# Side-chain substitutions in a minibinder against ATP synthase subunit delta

The target is mitochondrial ATP synthase subunit delta from Ascomycota.

Target sequence: MNSLRIARAALRVRPTAVRAPLQRRGYAEAVADKIKLSLSLPHQAIYKSQDVVQVNIPAVSGEMGVLANHVPSIEQLKPGLVEVIEESGSNKQYFLSGGFAVVQPGSKLSINAVEGYALEDFSAEAVRAQIAEAQKIVSGGGSQQDIAEAQVELEVLESLQAVLK

Starting binder: GEEELLEAMREAFKRAGVEDADEIVDFVERELRERGFSYFARRYFGPITTIELLIKLFKEYPELAAEYFMRQLRR

Structure prediction before any mutation:
């Protein structure tokens, strides 16, 4: 099973009408220090050592915000939303199907994902259809290998559905 | 493939100062042979990963990746 299939199958149409991220959030921590973010997918780099204020990641240990001066570590990512708070105050959202976040000395954060796309690129209707397909296979619609692969697809798709609401 | 992953892990363990690097790589090789990559990845790295991503992890961040794997072995 090609891991690209999960993300591609959910990209039926590039929506121009994104769910607006415009929120009245009175924060901004005026964080003086920045993180240098590299966010890489197999087919592109979304961020290339770019200064950002904060990155929220869906770590297996729990959702966590990464700020400057975080201790060096590796965090395993589950399928979920990576949020990037840019210097401008923009909040960009990317759904990743898994991967690792590596925190290095010097406030460097490198995220290497199996697959990922901007959240706005997904259609909730297409995701719902893909979930139904995977559920059919899980319910005995194939070999044990097909079922195991569909279970992985279903985990990703259900996580994606949860954040698209 | 798997052979490239094993070599990347061996090099990473050596860079991290892991005394038992060859023994650990032999263990990993057995796990891959006996249980397969999917089981190995799920046990130590998570249910959604690829061999190419793991190779990248151990080549680009050898010390951190080695320390991470050693923690997973102890769990």
């Amino acid at each position: 099973m090609n891991s690209l299939r999960i993300a591609r199958a959910a990209l039926r149409v590039r929506p121009t009408a994104v769910r607006a991220p415009l929120q009245r959030r009175g924060y901004a921590e005026a964080v003086a220090d920045k993180i240098k973010l590299s966010l890489s997918l197999p087919h592109q780099a979304i961020y290339k050592s770019q200064d950002v204020v904060q990155v929220n990641i869906p770590a297996v240990s729990g959702e966590m915000g990464v700020l400057a001066n975080h201790v060096p570590s590796i965090e395993q990512l589950k399928p979920g939303l990576v949020e990037v708070i840019e210097e401008s105050g923009s909040n960009k959202q990317y759904f990743l199907s898994g991967g690792f976040a590596v925190v290095q000395p010097g406030s460097k954060l490198s995220i290497n994902a199996v697959e990922g796309y901007a959240l706005e690129d997904f259609s909730a209707e297409a995701v719902r259809a893909q979930i139904a397909e995977a559920q059919k296979i899980v319910s005995g619609g194939g070999s044990q290998q097909d079922i195991a692969e569909a279970q992985v697809e279903l985990e990703v798709l259900e996580s994606l559905q949860a954040v698209l609401k | 493939g798997e052979e490239e992953l094993l070599e990347a892990m061996r090099e990473a363990f050596k860079r991290a100062g892991v005394e038992d690097a060859d023994e650990i790589v032999d263990f990993v090789e057995r796990e891959l042979r006996e249980r397969g990559f999917s089981y190995f990845a799920r046990r130590y790295f998570g249910p959604i990963t690829t061999i190419e991503l793991l190779i990248k992890l151990f080549k680009e961040y050898p010390e951190l990746a080695a320390e991470y794997f050693m923690r997973q072995l102890r769990r």

All structures and binding effects described here are computed, not measured.

## Leu54Phe/Leu64Ala

Binder Leu54 rests on target Phe100, and binder Leu64 on target Pro72 and Ile74. Does Leu54Phe/Leu64Ala loosen the predicted hold?

Yes, it does, and the mutant has no reliable placement on the target. Phenylalanine may crowd one spot, or alanine may leave a gap at the other. The starting design remains the parent, which is replaced only when a mutant outperforms it.

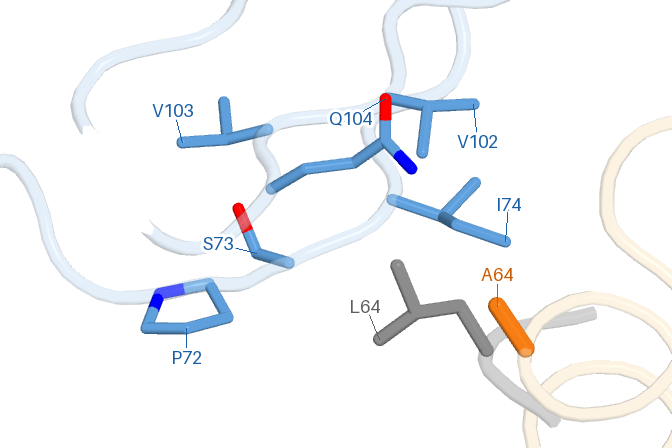
Leu64Ala near target Pro72, Ile74 and Val102, with the old side chain gray, the new one orange and target residues blue. Throughout, dashed lines are the polar contacts of just the one model drawn; some don't hold up in repeat predictions, and the text doesn't count them.

## Phe45Ile/Leu54Pro/Tyr61Phe

Binder Phe45 and Leu54 touch target Phe100, and Phe45 makes a backbone hydrogen bond to target Gln76. Binder Tyr61 lies against target Val102, Gln104 and Ser110, hydrogen-bonding to the serine. Would Phe45Ile/Leu54Pro/Tyr61Phe hold more firmly?

No, less firmly in the prediction, with an uncertain binding position. Proline inside the fourth helix is a plausible cause, since it interrupts backbone hydrogen bonding, but it is not tested alone.

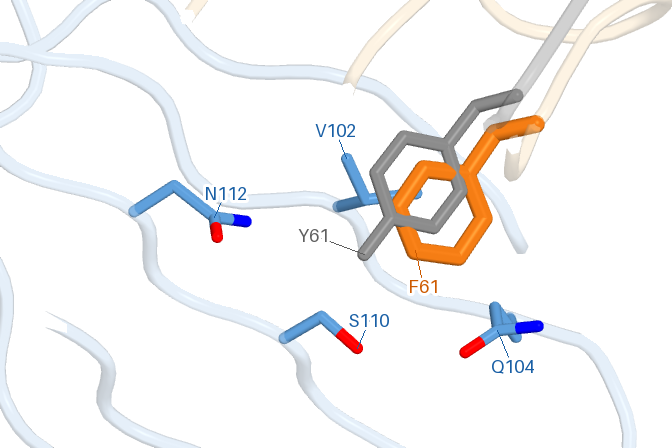
Tyr61Phe near target Val102, Gln104 and Ser110.

## Ile48Met

Binder Ile48, in a loop, contacts target Pro79 and Val152. Does Ile48Met improve recognition?

Yes, predicted recognition improves, and this mutant becomes the parent. Methionine keeps target Val152 and trades Pro79 for Ser97. Binder Leu64 gains target Ser73, while binder Leu53 and Leu57 lose target Phe100 and Ile74, respectively. The flexible, unbranched side chain may let the binder settle a little differently.

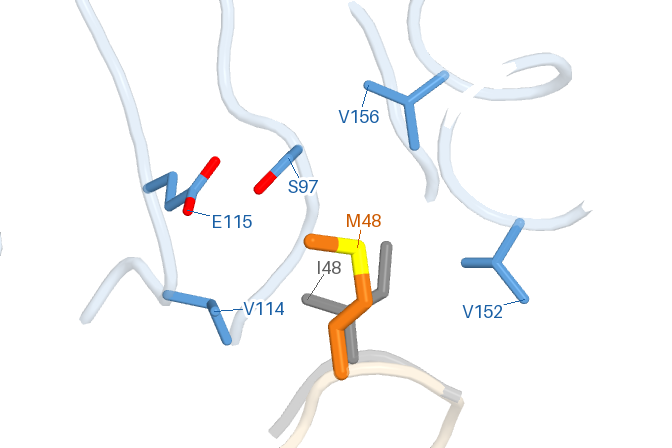
Ile48Met near target Ser97 and Val152, with the old binder overlaid on the new pose.

## Leu53Tyr

Binder Leu53, in the fourth helix, touches target Asn112. Does Leu53Tyr reduce the hold?

Yes, the computed hold is reduced. No dependable arrangement of the complex emerges, so contacts cannot explain why. This parent may not readily accommodate the larger ring.

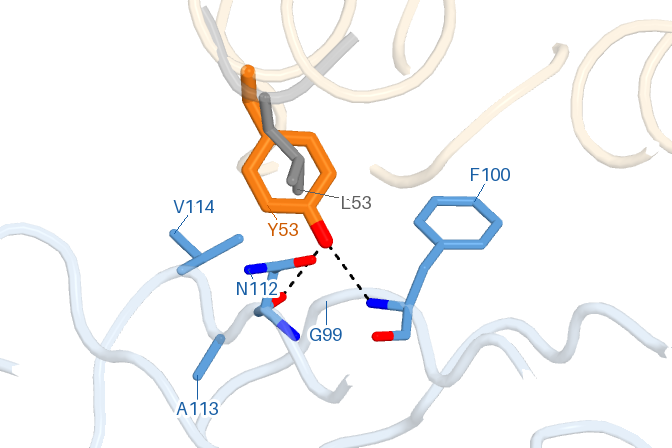
Leu53Tyr near target Gly99, Phe100 and Asn112.

## Glu19Gln/Gly46Val/Leu64Ile

Binder Glu19 has no lasting target contact, Gly46 grazes target Gln76, and Leu64 meets target Ser73 and Ile74. Would Glu19Gln/Gly46Val/Leu64Ile give a firmer grip?

No, the predicted grip is weaker and its geometry uncertain. Valine could strain a loop that relies on glycine, or isoleucine's branching could fit poorly at position 64.

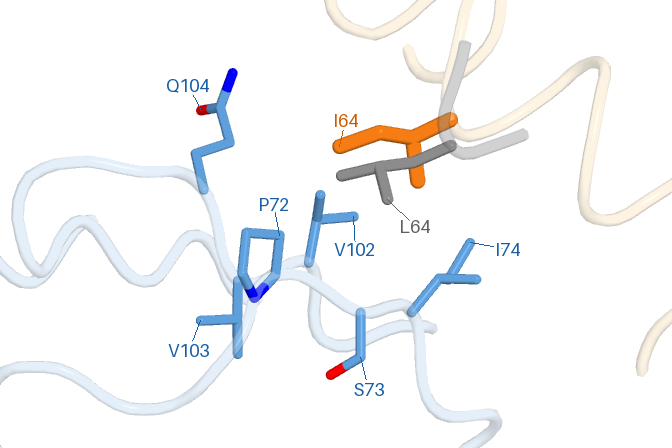
Leu64Ile near target Pro72, Ser73 and Ile74.

## Gly17Glu

Binder Gly17 sits in a loop with no consistent target contact. Does Gly17Glu confer better recognition?

No, predicted recognition worsens sharply, and the binder finds no convincing position. No lost contact accounts for this. Glycine allows backbone angles that other residues resist, so the binder's own fold may depend on it.

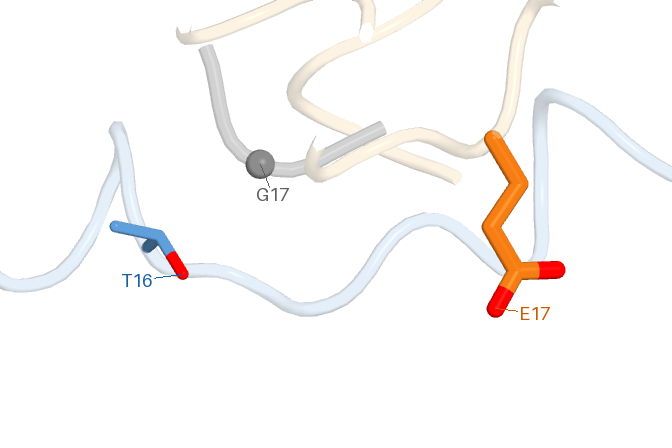
Gly17Glu with target Thr16, the mutant overlaid on the parent's pose.

## Arg30Lys/Leu53Phe

Binder Arg30, in the second helix, makes no steady contact with the target, while Leu53 touches target Asn112. Does Arg30Lys/Leu53Phe weaken the hold?

Yes, the modelled hold is much weaker, with no trustworthy placement. The result echoes tyrosine at position 53 in this parent, although the lysine could contribute.

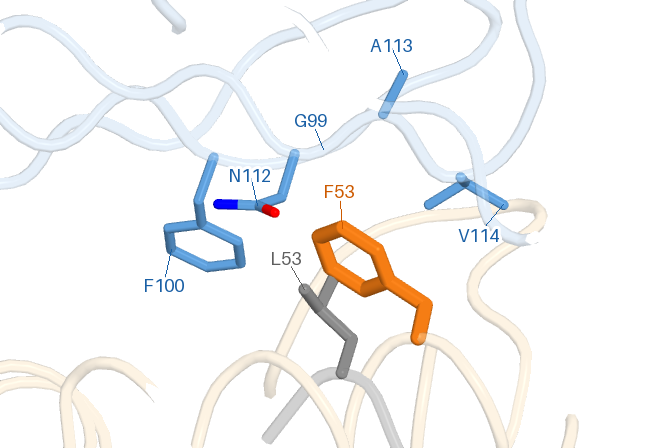
Leu53Phe near target Phe100, Asn112 and Val114.

## Leu57Tyr/Leu73Phe

Binder Leu57 leans on target Phe100, and binder Leu73, in the fifth helix, has no regular target partner. Would Leu57Tyr/Leu73Phe bind more firmly?

No, it is predicted to bind far less firmly, and its position is unresolved. Both substitutions add bulk, which could crowd the interface or the binder's own helices.

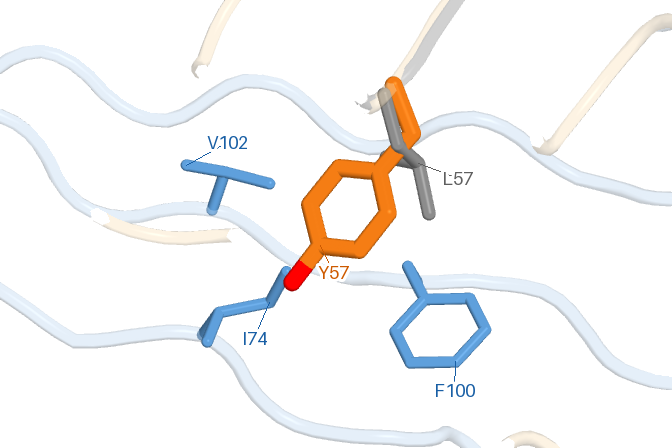
Leu57Tyr near target Ile74, Phe100 and Val102, with the mutant overlaid on the parent's pose.

## Glu23Val/Leu53Arg/Leu57Val

Binder Glu23 has no stable target contact, while Leu53 and Leu57 meet target Asn112 and Phe100, respectively. Does Glu23Val/Leu53Arg/Leu57Val improve recognition?

No, computed recognition is far worse, and no clear binding mode appears. Arginine brings charge near a largely nonpolar patch, and valine is shorter than leucine and less suited to helices. Any of the substitutions could be responsible.

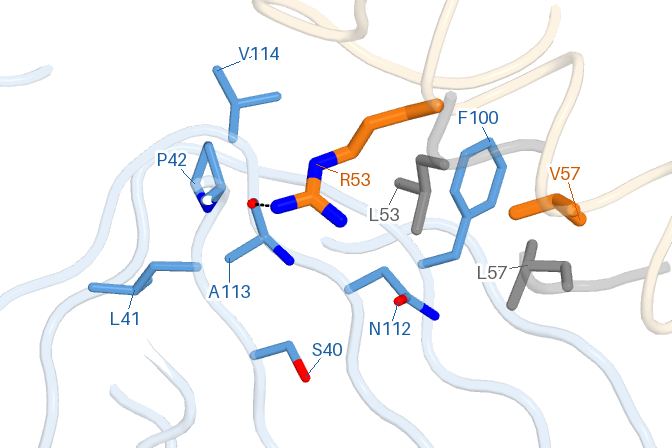
Leu53Arg/Leu57Val near target Phe100, Asn112 and Val114.

## Tyr68Glu

Binder Tyr68, in the fifth helix, covers target Ile74 and Phe100 and hydrogen-bonds to target Gln76. Does Tyr68Glu reduce the hold?

Yes, the predicted hold is reduced, and the docking becomes uncertain. Glutamate can form hydrogen bonds, but its charged tip is probably a poor replacement for a ring over these hydrophobic residues.

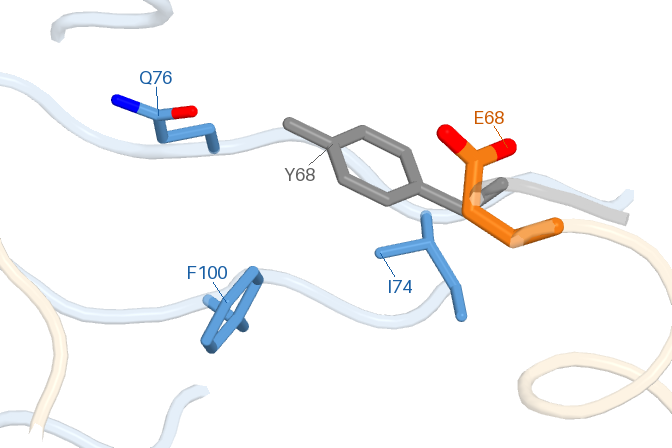
Tyr68Glu near target Ile74, Gln76 and Phe100.

## Tyr61Phe

Binder Tyr61 lies in a loop against target Val102, Gln104 and Ser110, with a hydrogen bond to Ser110. Would Tyr61Phe alone hold more firmly?

No, about as firmly as before in the prediction, so the parent stays. Phenylalanine touches the same residues without the hydrogen bond, suggesting that the hydroxyl adds little.

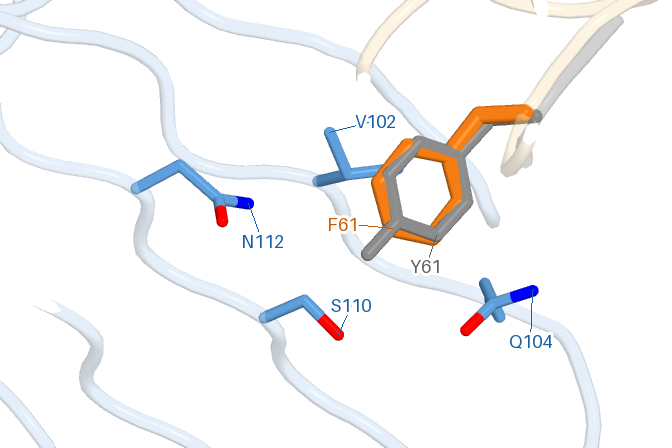
Tyr61Phe beside target Val102, Gln104 and Ser110.

## Tyr61Gln/Arg71Phe

Binder Tyr61 still spans target Val102, Gln104 and Ser110, while binder Arg71 only brushes target Ile74. Does Tyr61Gln/Arg71Phe confer better recognition?

No, predicted recognition falls steeply, leaving no credible placement. Glutamine is polar but lacks the flat surface that tyrosine and phenylalanine share. Losing that ring is a likely cause, though Arg71Phe may also matter.

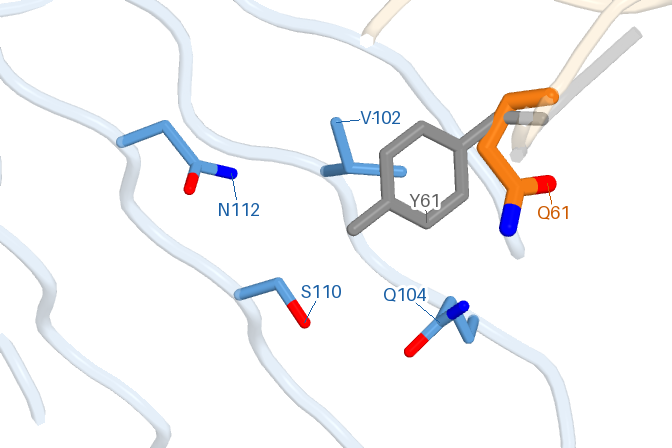
Tyr61Gln near target Val102, Gln104 and Ser110.

## Tyr61Phe/Leu64Met

Binder Tyr61 has the same partners, and nearby Leu64 touches target Ser73 and Ile74. Does Tyr61Phe/Leu64Met loosen the hold?

No, the predicted hold becomes firmer, and both substitutions pass into the new parent. Phe61 keeps the ring contacts, Met64 meets target Pro72, Ser73 and Val102, and binder Leu57 regains target Ile74. Since Tyr61Phe alone makes little difference, methionine probably supplies the gain, perhaps by reaching across to the strand bearing Val102.

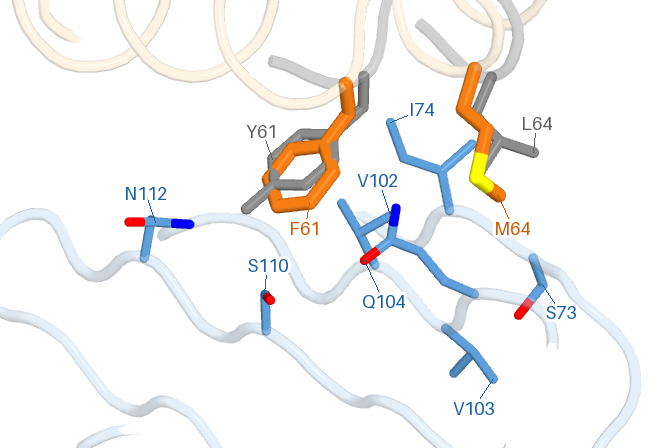
Tyr61Phe/Leu64Met near target Ser73, Ile74, Val102 and Ser110.

## Leu53Tyr with Phe61 and Met64 in place

Binder Leu53 still touches target Asn112. Would Leu53Tyr give this parent a firmer grip?

No, the computed grip is weaker. Tyr53 does reach target Gly99, Phe100, Asn112, Ala113 and Val114, hydrogen-bonding to the backbone of Phe100 and Asn112. Binder Glu60 also gains a hydrogen bond to target Asn112. However, binder Lys56 loses its hydrogen bond and packing with that asparagine, and binder Leu57 loses target Ile74. These losses may outweigh the gains in this setting.

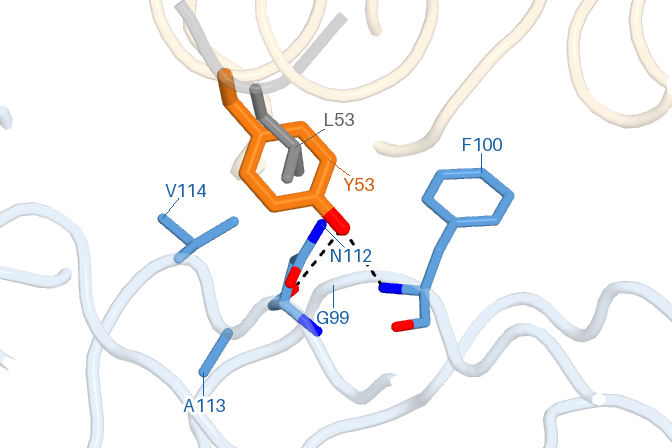
Leu53Tyr beside target Gly99, Phe100, Asn112 and Val114.

## Phe45Ile/Tyr68Asn/Arg71Val

Binder Phe45 and Tyr68 both contact target Phe100, and Phe45 has its backbone hydrogen bond to target Gln76. Tyr68 also meets target Ile74, which binder Arg71 skims. Does Phe45Ile/Tyr68Asn/Arg71Val improve recognition?

No, predicted recognition worsens. Ile45 only grazes target Gln76, Asn68 keeps just Ile74, and Val71 has no lasting contact. Binder Leu57 also loses target Ile74. Binder Met48 gains target Pro79 and a backbone hydrogen bond with Gly99, and binder Thr50 gains target Val114, but these apparently cannot make up for the rings removed from around Phe100.

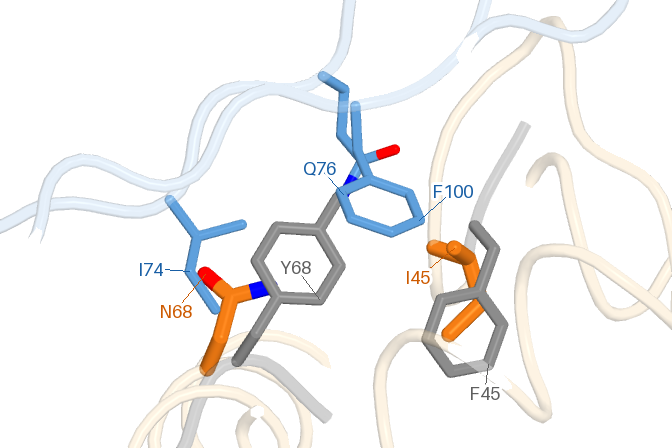
Phe45Ile/Tyr68Asn near target Ile74, Gln76 and Phe100.

## Phe61Glu/Tyr68Ile

Binder Phe61 covers target Val102, Gln104 and Ser110, and Tyr68 covers target Ile74 and Phe100. Does Phe61Glu/Tyr68Ile reduce the hold?

Yes, the predicted hold drops greatly, and the binder cannot be placed with confidence. Removing both rings and putting a charge beside target Val102 probably costs too much nonpolar contact.

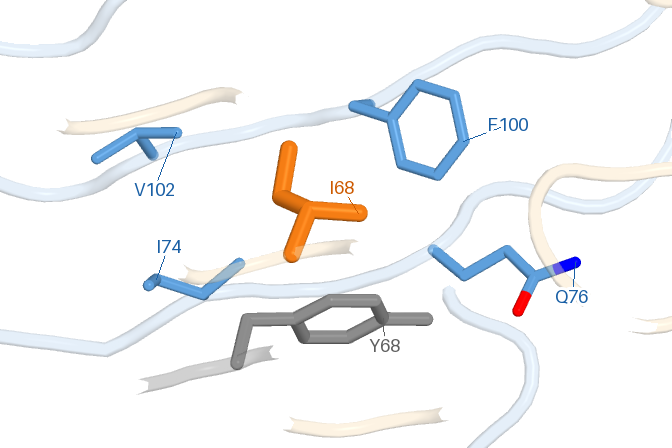
Tyr68Ile near target Ile74, Gln76 and Phe100.

## Phe45Leu/Met48Ala/Tyr68Ala

Binder Phe45 and Tyr68 flank target Phe100 and also engage target Gln76 and Ile74, respectively. In this parent, binder Met48 only lightly touches target Ser97, Val114 and Val152. Would Phe45Leu/Met48Ala/Tyr68Ala hold more firmly?

No, far less firmly in the model. Leu45 keeps the backbone hydrogen bond to target Gln76, but neither it nor Ala68 reaches Phe100, and Ala68 scarcely meets Ile74. Ala48 forms a backbone hydrogen bond with target Gly99, while binder Thr50 and Met64 gain target Val114 and Ile74, respectively. Again, new contacts elsewhere seem unable to replace the rings.

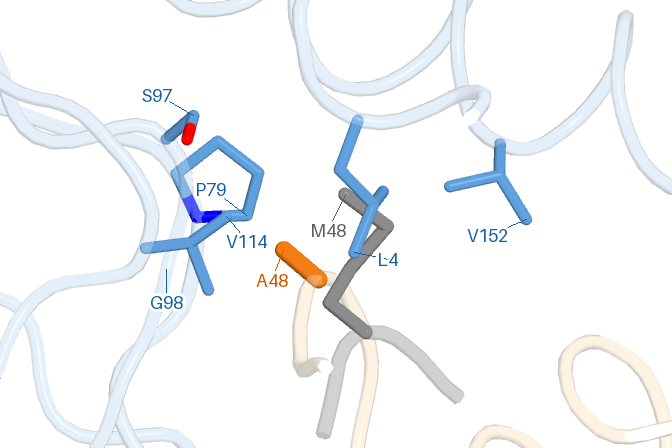
Met48Ala near target Pro79, Ser97, Val114 and Val152.

## Met48Arg/Ile51Pro/Leu53Tyr

Binder Met48 brushes target Ser97, Val114 and Val152. Binder Ile51 has no steady target contact, and Leu53 touches target Asn112. Does Met48Arg/Ile51Pro/Leu53Tyr confer better recognition?

Yes, predicted recognition improves, and all three substitutions are kept. Arg48 lies against target Ser3, and Pro51 has no lasting target partner. Tyr53 meets target Gly99, Phe100, Asn112 and Val114, with hydrogen bonds to the backbone of Phe100 and Asn112. Binder Glu60 again replaces Lys56 at target Asn112, and binder Leu57 loses target Ile74.

Leu53Tyr alone makes nearly the same contacts and sets this same parent back, so the difference must involve Met48Arg, Ile51Pro or both. Proline is often comfortable in the first turn of a helix and may steady the fourth helix here, but the contacts do not settle the question.

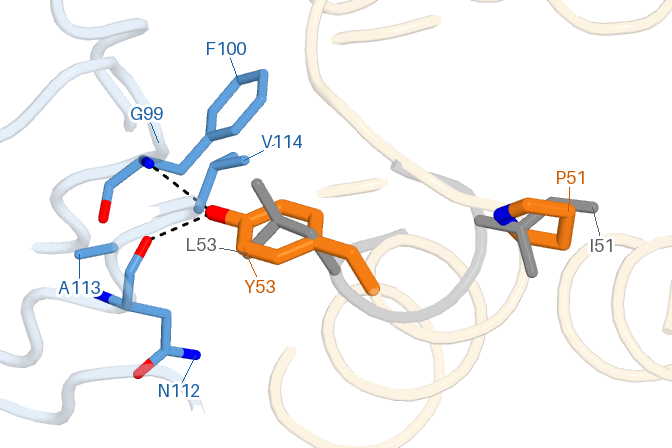
Ile51Pro/Leu53Tyr near target Gly99, Phe100, Asn112 and Val114.

## The resulting design

The last mutant is the best overall. It carries Ile48Arg/Ile51Pro/Leu53Tyr/Tyr61Phe/Leu64Met relative to the starting design and is predicted to bind far better, with a confidently modelled interface.

Final binder: GEEELLEAMREAFKRAGVEDADEIVDFVERELRERGFSYFARRYFGPRTTPEYLIKLFKEFPEMAAEYFMRQLRR

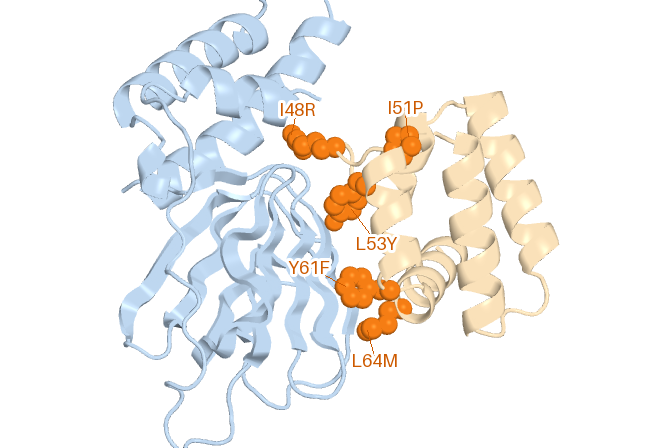
The final complex, with the target pale blue, the binder pale orange and side chains that differ from the start shown as orange spheres.

## What this target wants from a binder

The predictions favor hydrophobic cover over the target's strands, especially Ile74, Phe100 and Val102. Binder Phe45, Leu57 and Tyr68 gather around target Phe100, and Phe45 and Tyr68 also hydrogen-bond to target Gln76. Binder position 61 appears to need an aromatic ring, with the hydroxyl optional, and position 64 favors a flexible, nonpolar methionine.

Tyrosine at binder position 53 can reach the target backbone, with binder Glu60 bonding to target Asn112, but it is favored only in the company of Arg48 and Pro51. At position 48, methionine outperforms isoleucine, while arginine's own contribution is unknown.

The predictions argue against glutamate at binder position 68 and at Gly17, even though that glycine has no steady target contact. They also disfavor combinations that remove the rings at binder positions 45, 61 or 68, or that replace Leu54 or Leu57, although those substitutions are not separated from their companions.